Student: The starting design is a 66-residue minibinder: DEEEEEERLEEEIDAIMRESGGLLNEEEYRRVMRLVSKLSRFVRVRVRTHRKKGKYPVILSFRKYQ
Its target is a phosphoesterase from Lentisphaeria: MKILFFSDSHGSTEALGNLTLRIAAEKPDLIVMLGDALYHGPRNALPGKYDAKKAAEMLNIYKKKIIAVRGNCDSEVDQMMLEYPIMSDYSTVWADGQRFFLTHGHIWNGENVPPVTDGTILAHGHTHIPVLEQKHGLIIFNPGSIAIPKQENLPTYGIWDNGILSVRTLKDGSIYREMQLSFR

Co-folded model of the target and the binder:
Amino acid sequence: MKILFFSDSHGSTEALGNLTLRIAAEKPDLIVMLGDALYHGPRNALPGKYDAKKAAEMLNIYKKKIIAVRGNCDSEVDQMMLEYPIMSDYSTVWADGQRFFLTHGHIWNGENVPPVTDGTILAHGHTHIPVLEQKHGLIIFNPGSIAIPKQENLPTYGIWDNGILSVRTLKDGSIYREMQLSFR
Amino acid sequence: DEEEEEERLEEEIDAIMRESGGLLNEEEYRRVMRLVSKLSRFVRVRVRTHRKKGKYPVILSFRKYQ
């Protein structure tokens, strides 16, 4: 099973345009949006080609494949524009025998882990910093931001492909981080 | 105490999901749906699934009540 993760698009049509090219290349079975879809918030500069209405239209192309969680910048107005549920606080997914706990990261994250079974992948965004590490019996996974990368990181997204978890550059899908989890 | 019951119900669902690898047979699916029904007293639960070749891939999404 192949899952594409992205986060913190913040209404950037430039980032979403690049993401569309990555989705076409990756051909994922499931897409995970980890929140902060349409609004950049008062703490961020405007992302490239900001247009919340057009960004919603671009995202809605994938409405049948997306599972989303609520980011701190996501509101009821944003939900009115998106044709799939975006307001869940967390979700659970099982793929290839691997448990994923999906959240935005403003509540549960690598510093404040949820009460989940060891070996769970905690997938989150919020910080705009890609993370792929083992910590506190969990795998902490942040695909980074496709729009507003921080700490001199590149724009990135995430891939789960049959036991391999990776962070990849948005530009061309090159491996930025990688972890082999399961042949077991 | 209510938080403990919520966690216990989520752990029971996780145990079934772990044993099945996330692809439930019909009996396992009915067991999970019963647990989701009990869990809904504490948290709003959205279930995403479709039956395929006698199996149920299940995704659960949660939102705290307002």
How do they fit together?

Tutor: Every structure and binding outcome here is predicted, not measured. The binder's second strand pairs with a target strand: L60 and F62 make backbone hydrogen bonds to the target's T92, Y90 and D89. The binder's first helix lies against target Y90, W94 and R99, while its first strand reaches target I67 and P85. Each round makes swaps in the parent sequence, the best design so far.

Student: In the first helix, E10 rests against target Y90 and hydrogen-bonds to it. What does E10D do?

Tutor: It gives a much poorer predicted binder. The binder shifts, D10 meets target W94 and R99, and binder D14 loses its salt bridge to R99. The shorter acid may be unable to reach Y90.

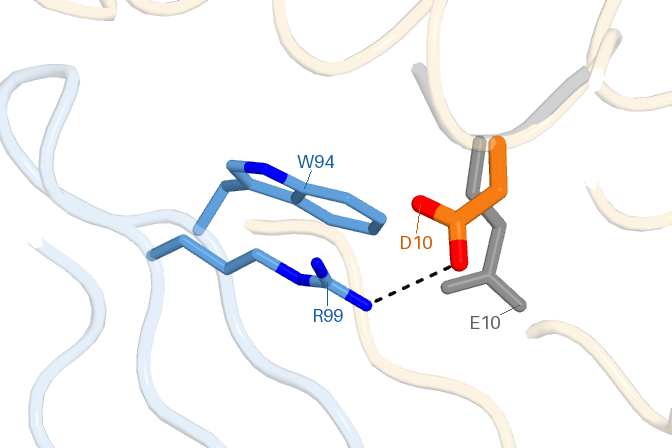
E10D near target W94 and R99, with the old binder overlaid on the new pose, the old side chain gray, the new orange and target residues blue. These views use one predicted model apiece and draw its polar contacts as dashes; only those that persist from model to model count as bonds in the text.

Student: What about E7K+E10F+R18I+F62W? On the target, E7 touches P115, E10 and F62 touch Y90, and R18 meets W94 and T117.

Tutor: That is a far poorer predicted binder. K7 loses contact, and the hydrogen bonds from positions 10 and 18 disappear, although W62 keeps the strand pairing. No single swap can be blamed.

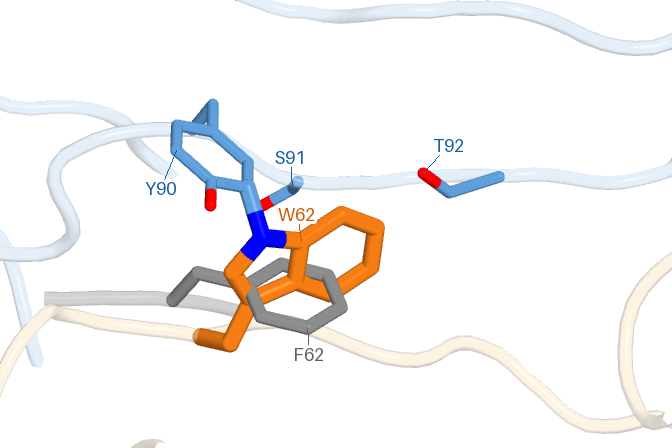
F62W beside target Y90, S91 and T92.

Student: On the second strand, I59 nestles against target L30, I67 and V93. How does I59V fare?

Tutor: Predicted binding is much poorer. The binder moves, and V59 touches target M1 instead. Isoleucine's extra carbon probably helps fill that hydrophobic patch.

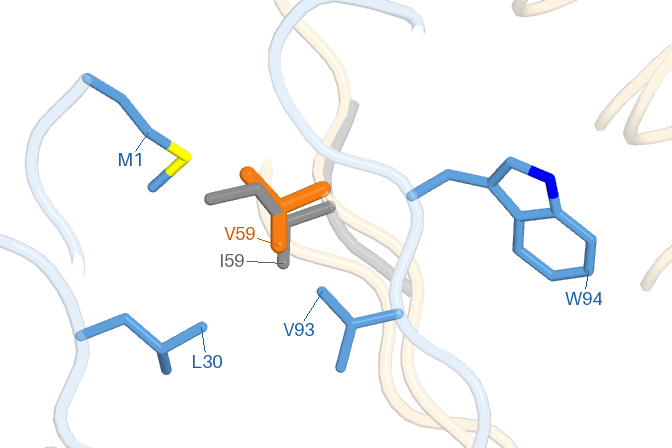
I59V with target M1, L30, V93 and W94, the old binder overlaid on the new pose.

Student: And R46H, where the first strand leans on target P85?

Tutor: The prediction hardly changes, so the parent sequence stays. H46 also touches P85, suggesting that this contact doesn't need arginine.

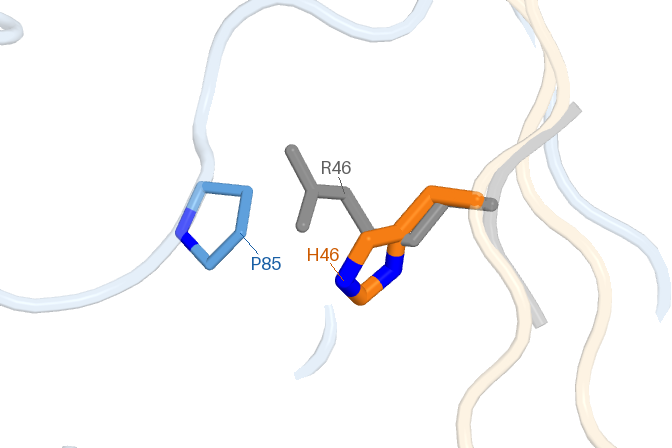
R46H beside target P85.

Student: What about R18I alone? That helix arginine lies against target W94 and hydrogen-bonds to T117.

Tutor: It is a comparable predicted binder and isn't kept. I18 only grazes those residues, so the arginine's contacts seem dispensable.

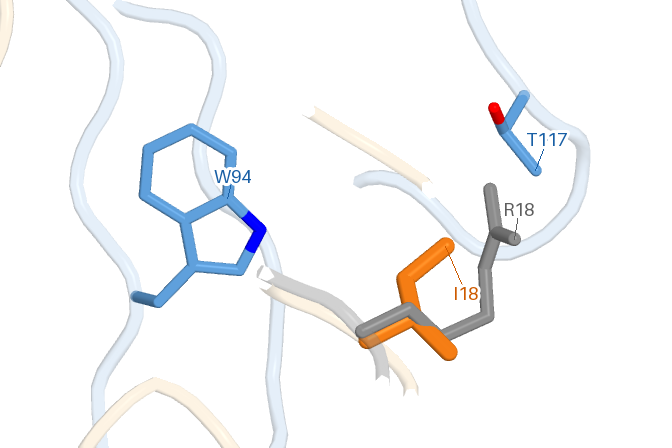
R18I with target W94 and T117.

Student: First-strand R48 hydrogen-bonds to the backbone of target K64 and I66, and touches I67. What happens with R48L?

Tutor: The result is a much poorer predicted binder. L48 just brushes target L30, and in the shifted pose binder I59 leaves target L30 and I67. Leucine's side chain cannot donate hydrogen bonds, so an anchor is probably lost.

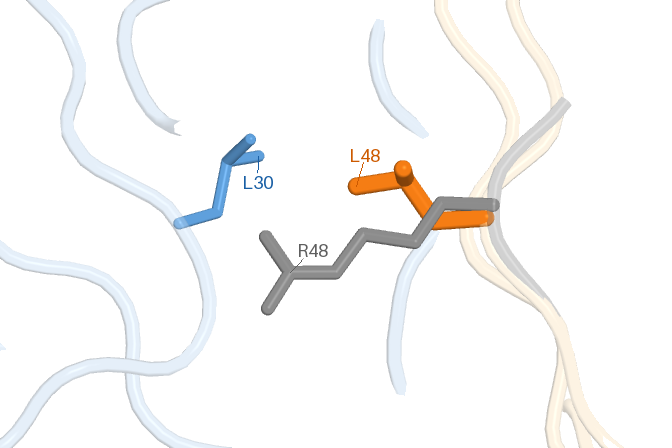
R48L near target L30, the old binder overlaid on the new pose.

Student: Next is E26K+E27A+R41K+K64R. The first three, in the second helix, have no lasting target contact, while the binder's loop residue K64 has a backbone hydrogen bond to target D89.

Tutor: Predicted binding is about level, and none is carried forward. R64 keeps that bond, and the helix positions still make no lasting contact, which likely explains the tolerance.

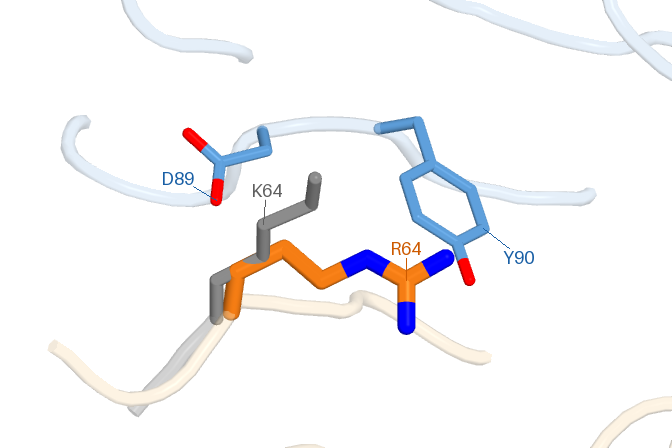
K64R with target D89 and Y90.

Student: How about E7R+M17L+K64R+Y65R? Binder E7, M17 and K64 contact target P115, W94 and D89 respectively, and Y65 has no stable partner.

Tutor: This one is a poorer predicted binder. L17 and R64 preserve their contacts, R65 stays free, and R7 leaves P115. That loss might matter, but the round doesn't isolate it.

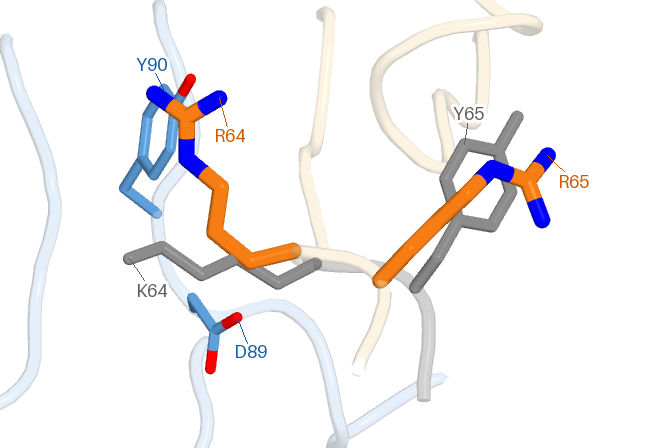
K64R and Y65R near target D89 and Y90.

Student: L60 pairs with target T92 through its backbone. What comes of L60I?

Tutor: A far poorer predicted binder. I60 pairs with target W94 instead, two residues along, so the strand appears to slip. Branching nearer the backbone may disfavor the original fit, even though the original bond involved no side chain.

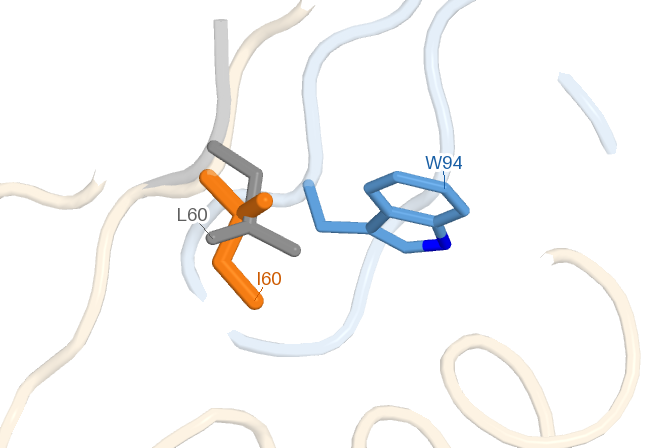
L60I beside target W94, the old binder overlaid on the new pose.

Student: Its neighbor S61 hydrogen-bonds to target S91. What about S61D?

Tutor: Binding is predicted to be much poorer. D61 keeps that bond and presses against target I67 and V93, while the binder shifts and R48 loses its bonds to the target backbone. A charge beside those hydrophobic residues is probably costly.

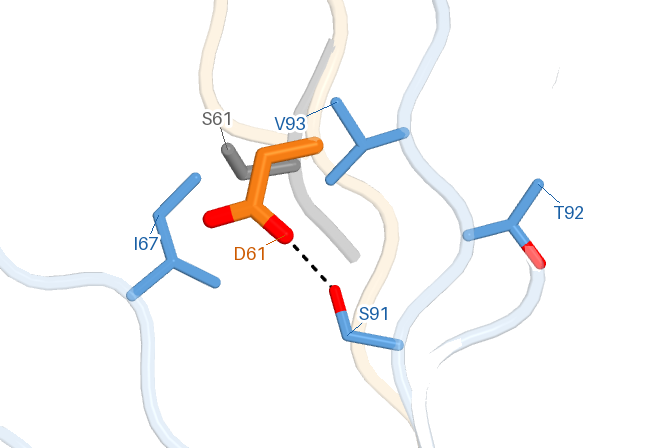
S61D with target I67, S91, T92 and V93, the old binder overlaid on the new pose.

Student: And K64S, at the binder's backbone link to target D89?

Tutor: It makes a much poorer predicted binder. The link disappears, S64 only skims target S88, and the pose changes. Since arginine preserved the bond, a long or positive side chain may help position this loop near the acidic D89.

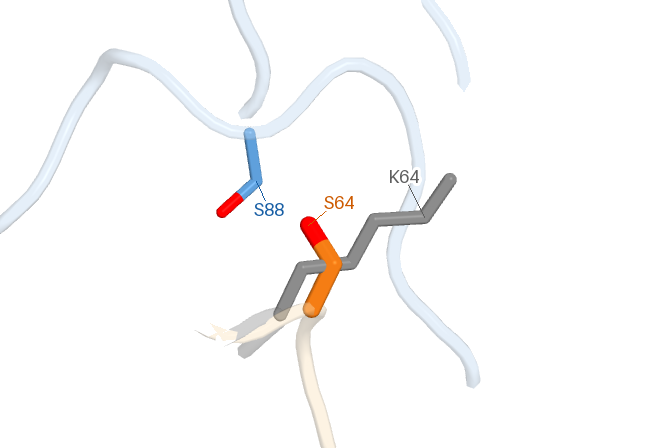
K64S near target S88, the old binder overlaid on the new pose.

Student: Back in the first helix, M17 rests on target W94. How does M17Q do?

Tutor: It is a better predicted binder and becomes the parent sequence. Q17 still rests on W94, as methionine and leucine did, so the contacts don't explain the gain.

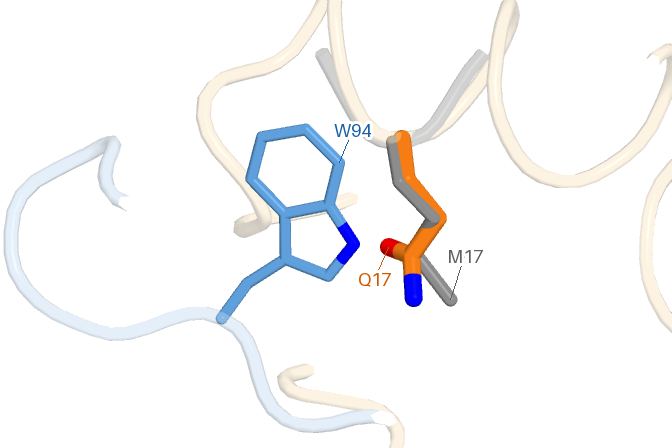
M17Q beside target W94.

Student: What does S61H do to the new parent sequence, at the serine bonded to target S91?

Tutor: Predicted binding becomes far poorer. H61 keeps the bond and presses on target I67 and S91, while binder R18 stops packing against target T117. The ring may be too bulky for this pose.

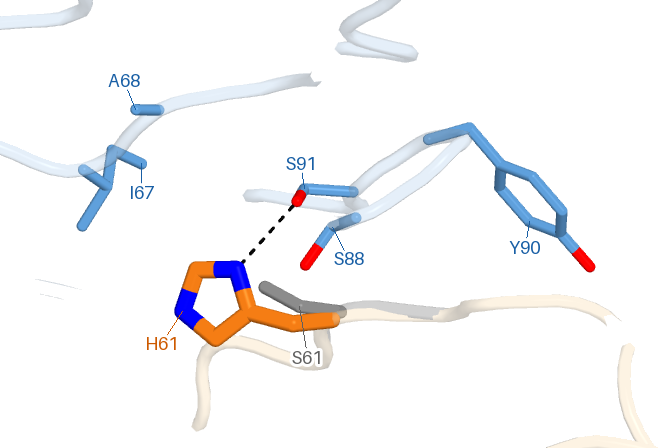
S61H among target I67, A68, S88, Y90 and S91.

Student: Binder K52 sits in a loop without a regular partner. What about K52I?

Tutor: It is a similar predicted binder and isn't kept. I52 reaches target D29, and binder D14 and G21 gain hydrogen bonds to target W94 and D96. But E10 and R18 lose theirs to target Y90 and T117, so the changes may cancel.

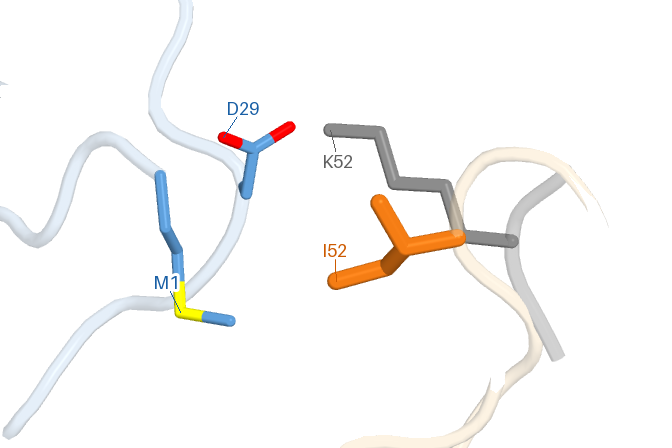
K52I near target M1 and D29, the old binder overlaid on the new pose.

Student: Consider R18T+I59S+S61A+K64L. On the target, R18 touches W94 and T117, I59 the hydrophobic patch, S61 meets S91, and binder K64 bonds to D89.

Tutor: That is a much poorer predicted binder, with a placement too uncertain for reading contacts. Earlier rounds make positions 59 and 64 plausible suspects, but the effects can't be separated.

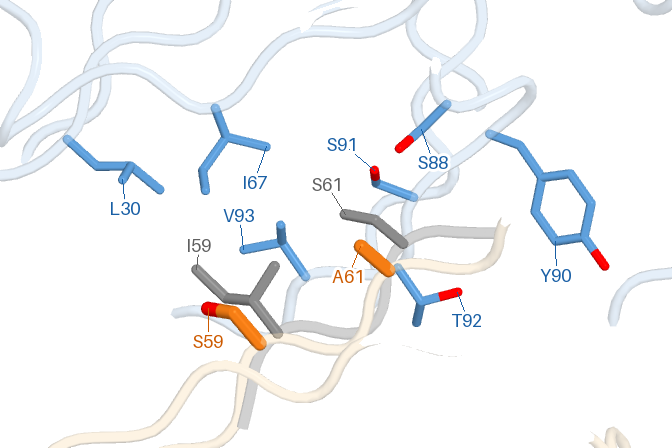
I59S and S61A near target L30, I67, S91 and V93, the variant overlaid on the earlier design's pose.

Student: What does K64R do by itself, at that backbone bond to target D89?

Tutor: Predicted binding is essentially unchanged, and lysine stays. R64 holds the bond, consistent with either long, positive side chain suiting this spot.

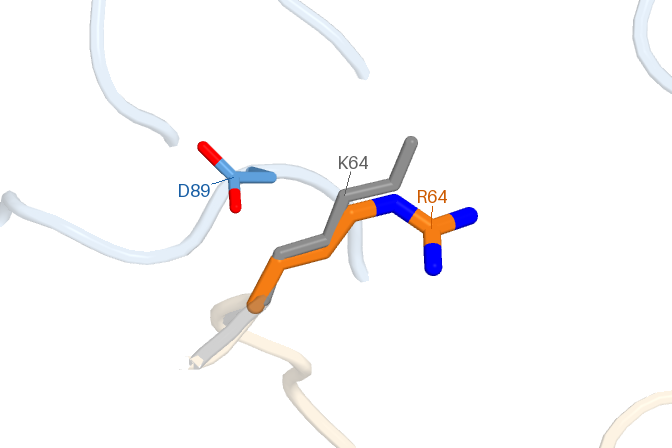
K64R beside target D89.

Student: How about E10M+H50M+K52I+S61H? E10 and S61 hydrogen-bond to target Y90 and S91, while loop residues H50 and K52 have no lasting contacts.

Tutor: Together they make a better predicted binder, and all four enter the parent sequence. In a shifted pose, M50 lies on target L30, and I52 on target M1 and D29. M10 merely grazes target R99, while H61 keeps the S91 bond and touches target S88. Binder D14 and G21 gain bonds to target W94 and D96. Perhaps the loop contacts support a pose with room for histidine, but no single swap earns the credit.

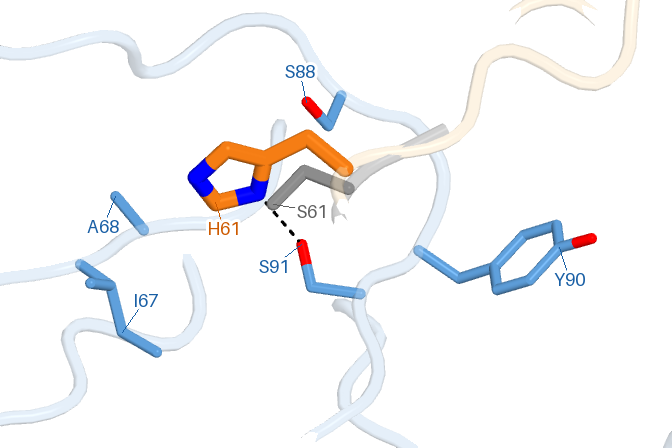
S61H with target I67, A68, S88, Y90 and S91.

Student: And K38R+M50R+H61S+K64R? K38, in the second helix, has no steady partner. M50 touches target L30, H61 meets target S88 and S91, and binder K64 contacts target D89 and W108.

Tutor: The combination is a poorer predicted binder and is dropped. R38 stays free, R50 leaves L30, and S61 and R64 keep their hydrogen bonds but lose the packing against S88 and W108. Binder K53 also loses its salt bridge to target D29. A looser loop is one possible cause.

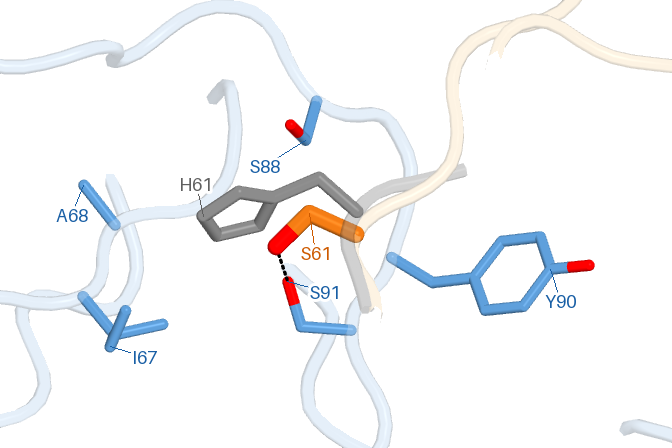
H61S with target I67, A68, S88, Y90 and S91.

Student: Which design comes out best overall?

Tutor: The one carrying E10M+M17Q+H50M+K52I+S61H, a far better predicted binder than the start, with a confidently modelled interface: DEEEEEERLMEEIDAIQRESGGLLNEEEYRRVMRLVSKLSRFVRVRVRTMRIKGKYPVILHFRKYQ

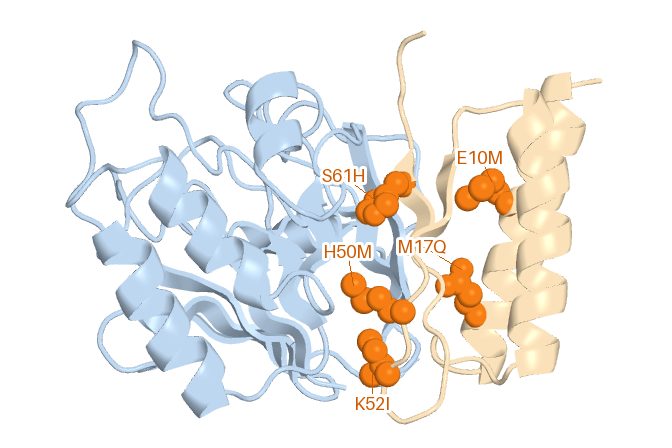
The whole final complex, with the target pale blue, the binder pale orange and side chains that differ from the start as orange spheres.

Student: So what does this target want from a binder?

Tutor: The predictions favor a strand whose L60 and F62 pair with the backbone of target T92, Y90 and D89. Around it, they favor isoleucine at 59 against target I67, arginine at 48 bonding to the target backbone, and lysine or arginine at 64. In the helix, glutamine is preferred to methionine at 17, against target W94, while the acidic D14 engages both W94 and R99. Hydrophobic residues at 50 and 52, covering target L30 and M1, are favored as a package with methionine at 10 and histidine at 61. Positions 18 and 46 and the second helix appear more tolerant.

The predictions disfavor shortening the side chain at 59 or 64, isoleucine at 60, leucine at 48, aspartate at 10 or 61, and histidine at 61 without its companion swaps. Along the pairing strand, even a conservative swap can move the whole binder.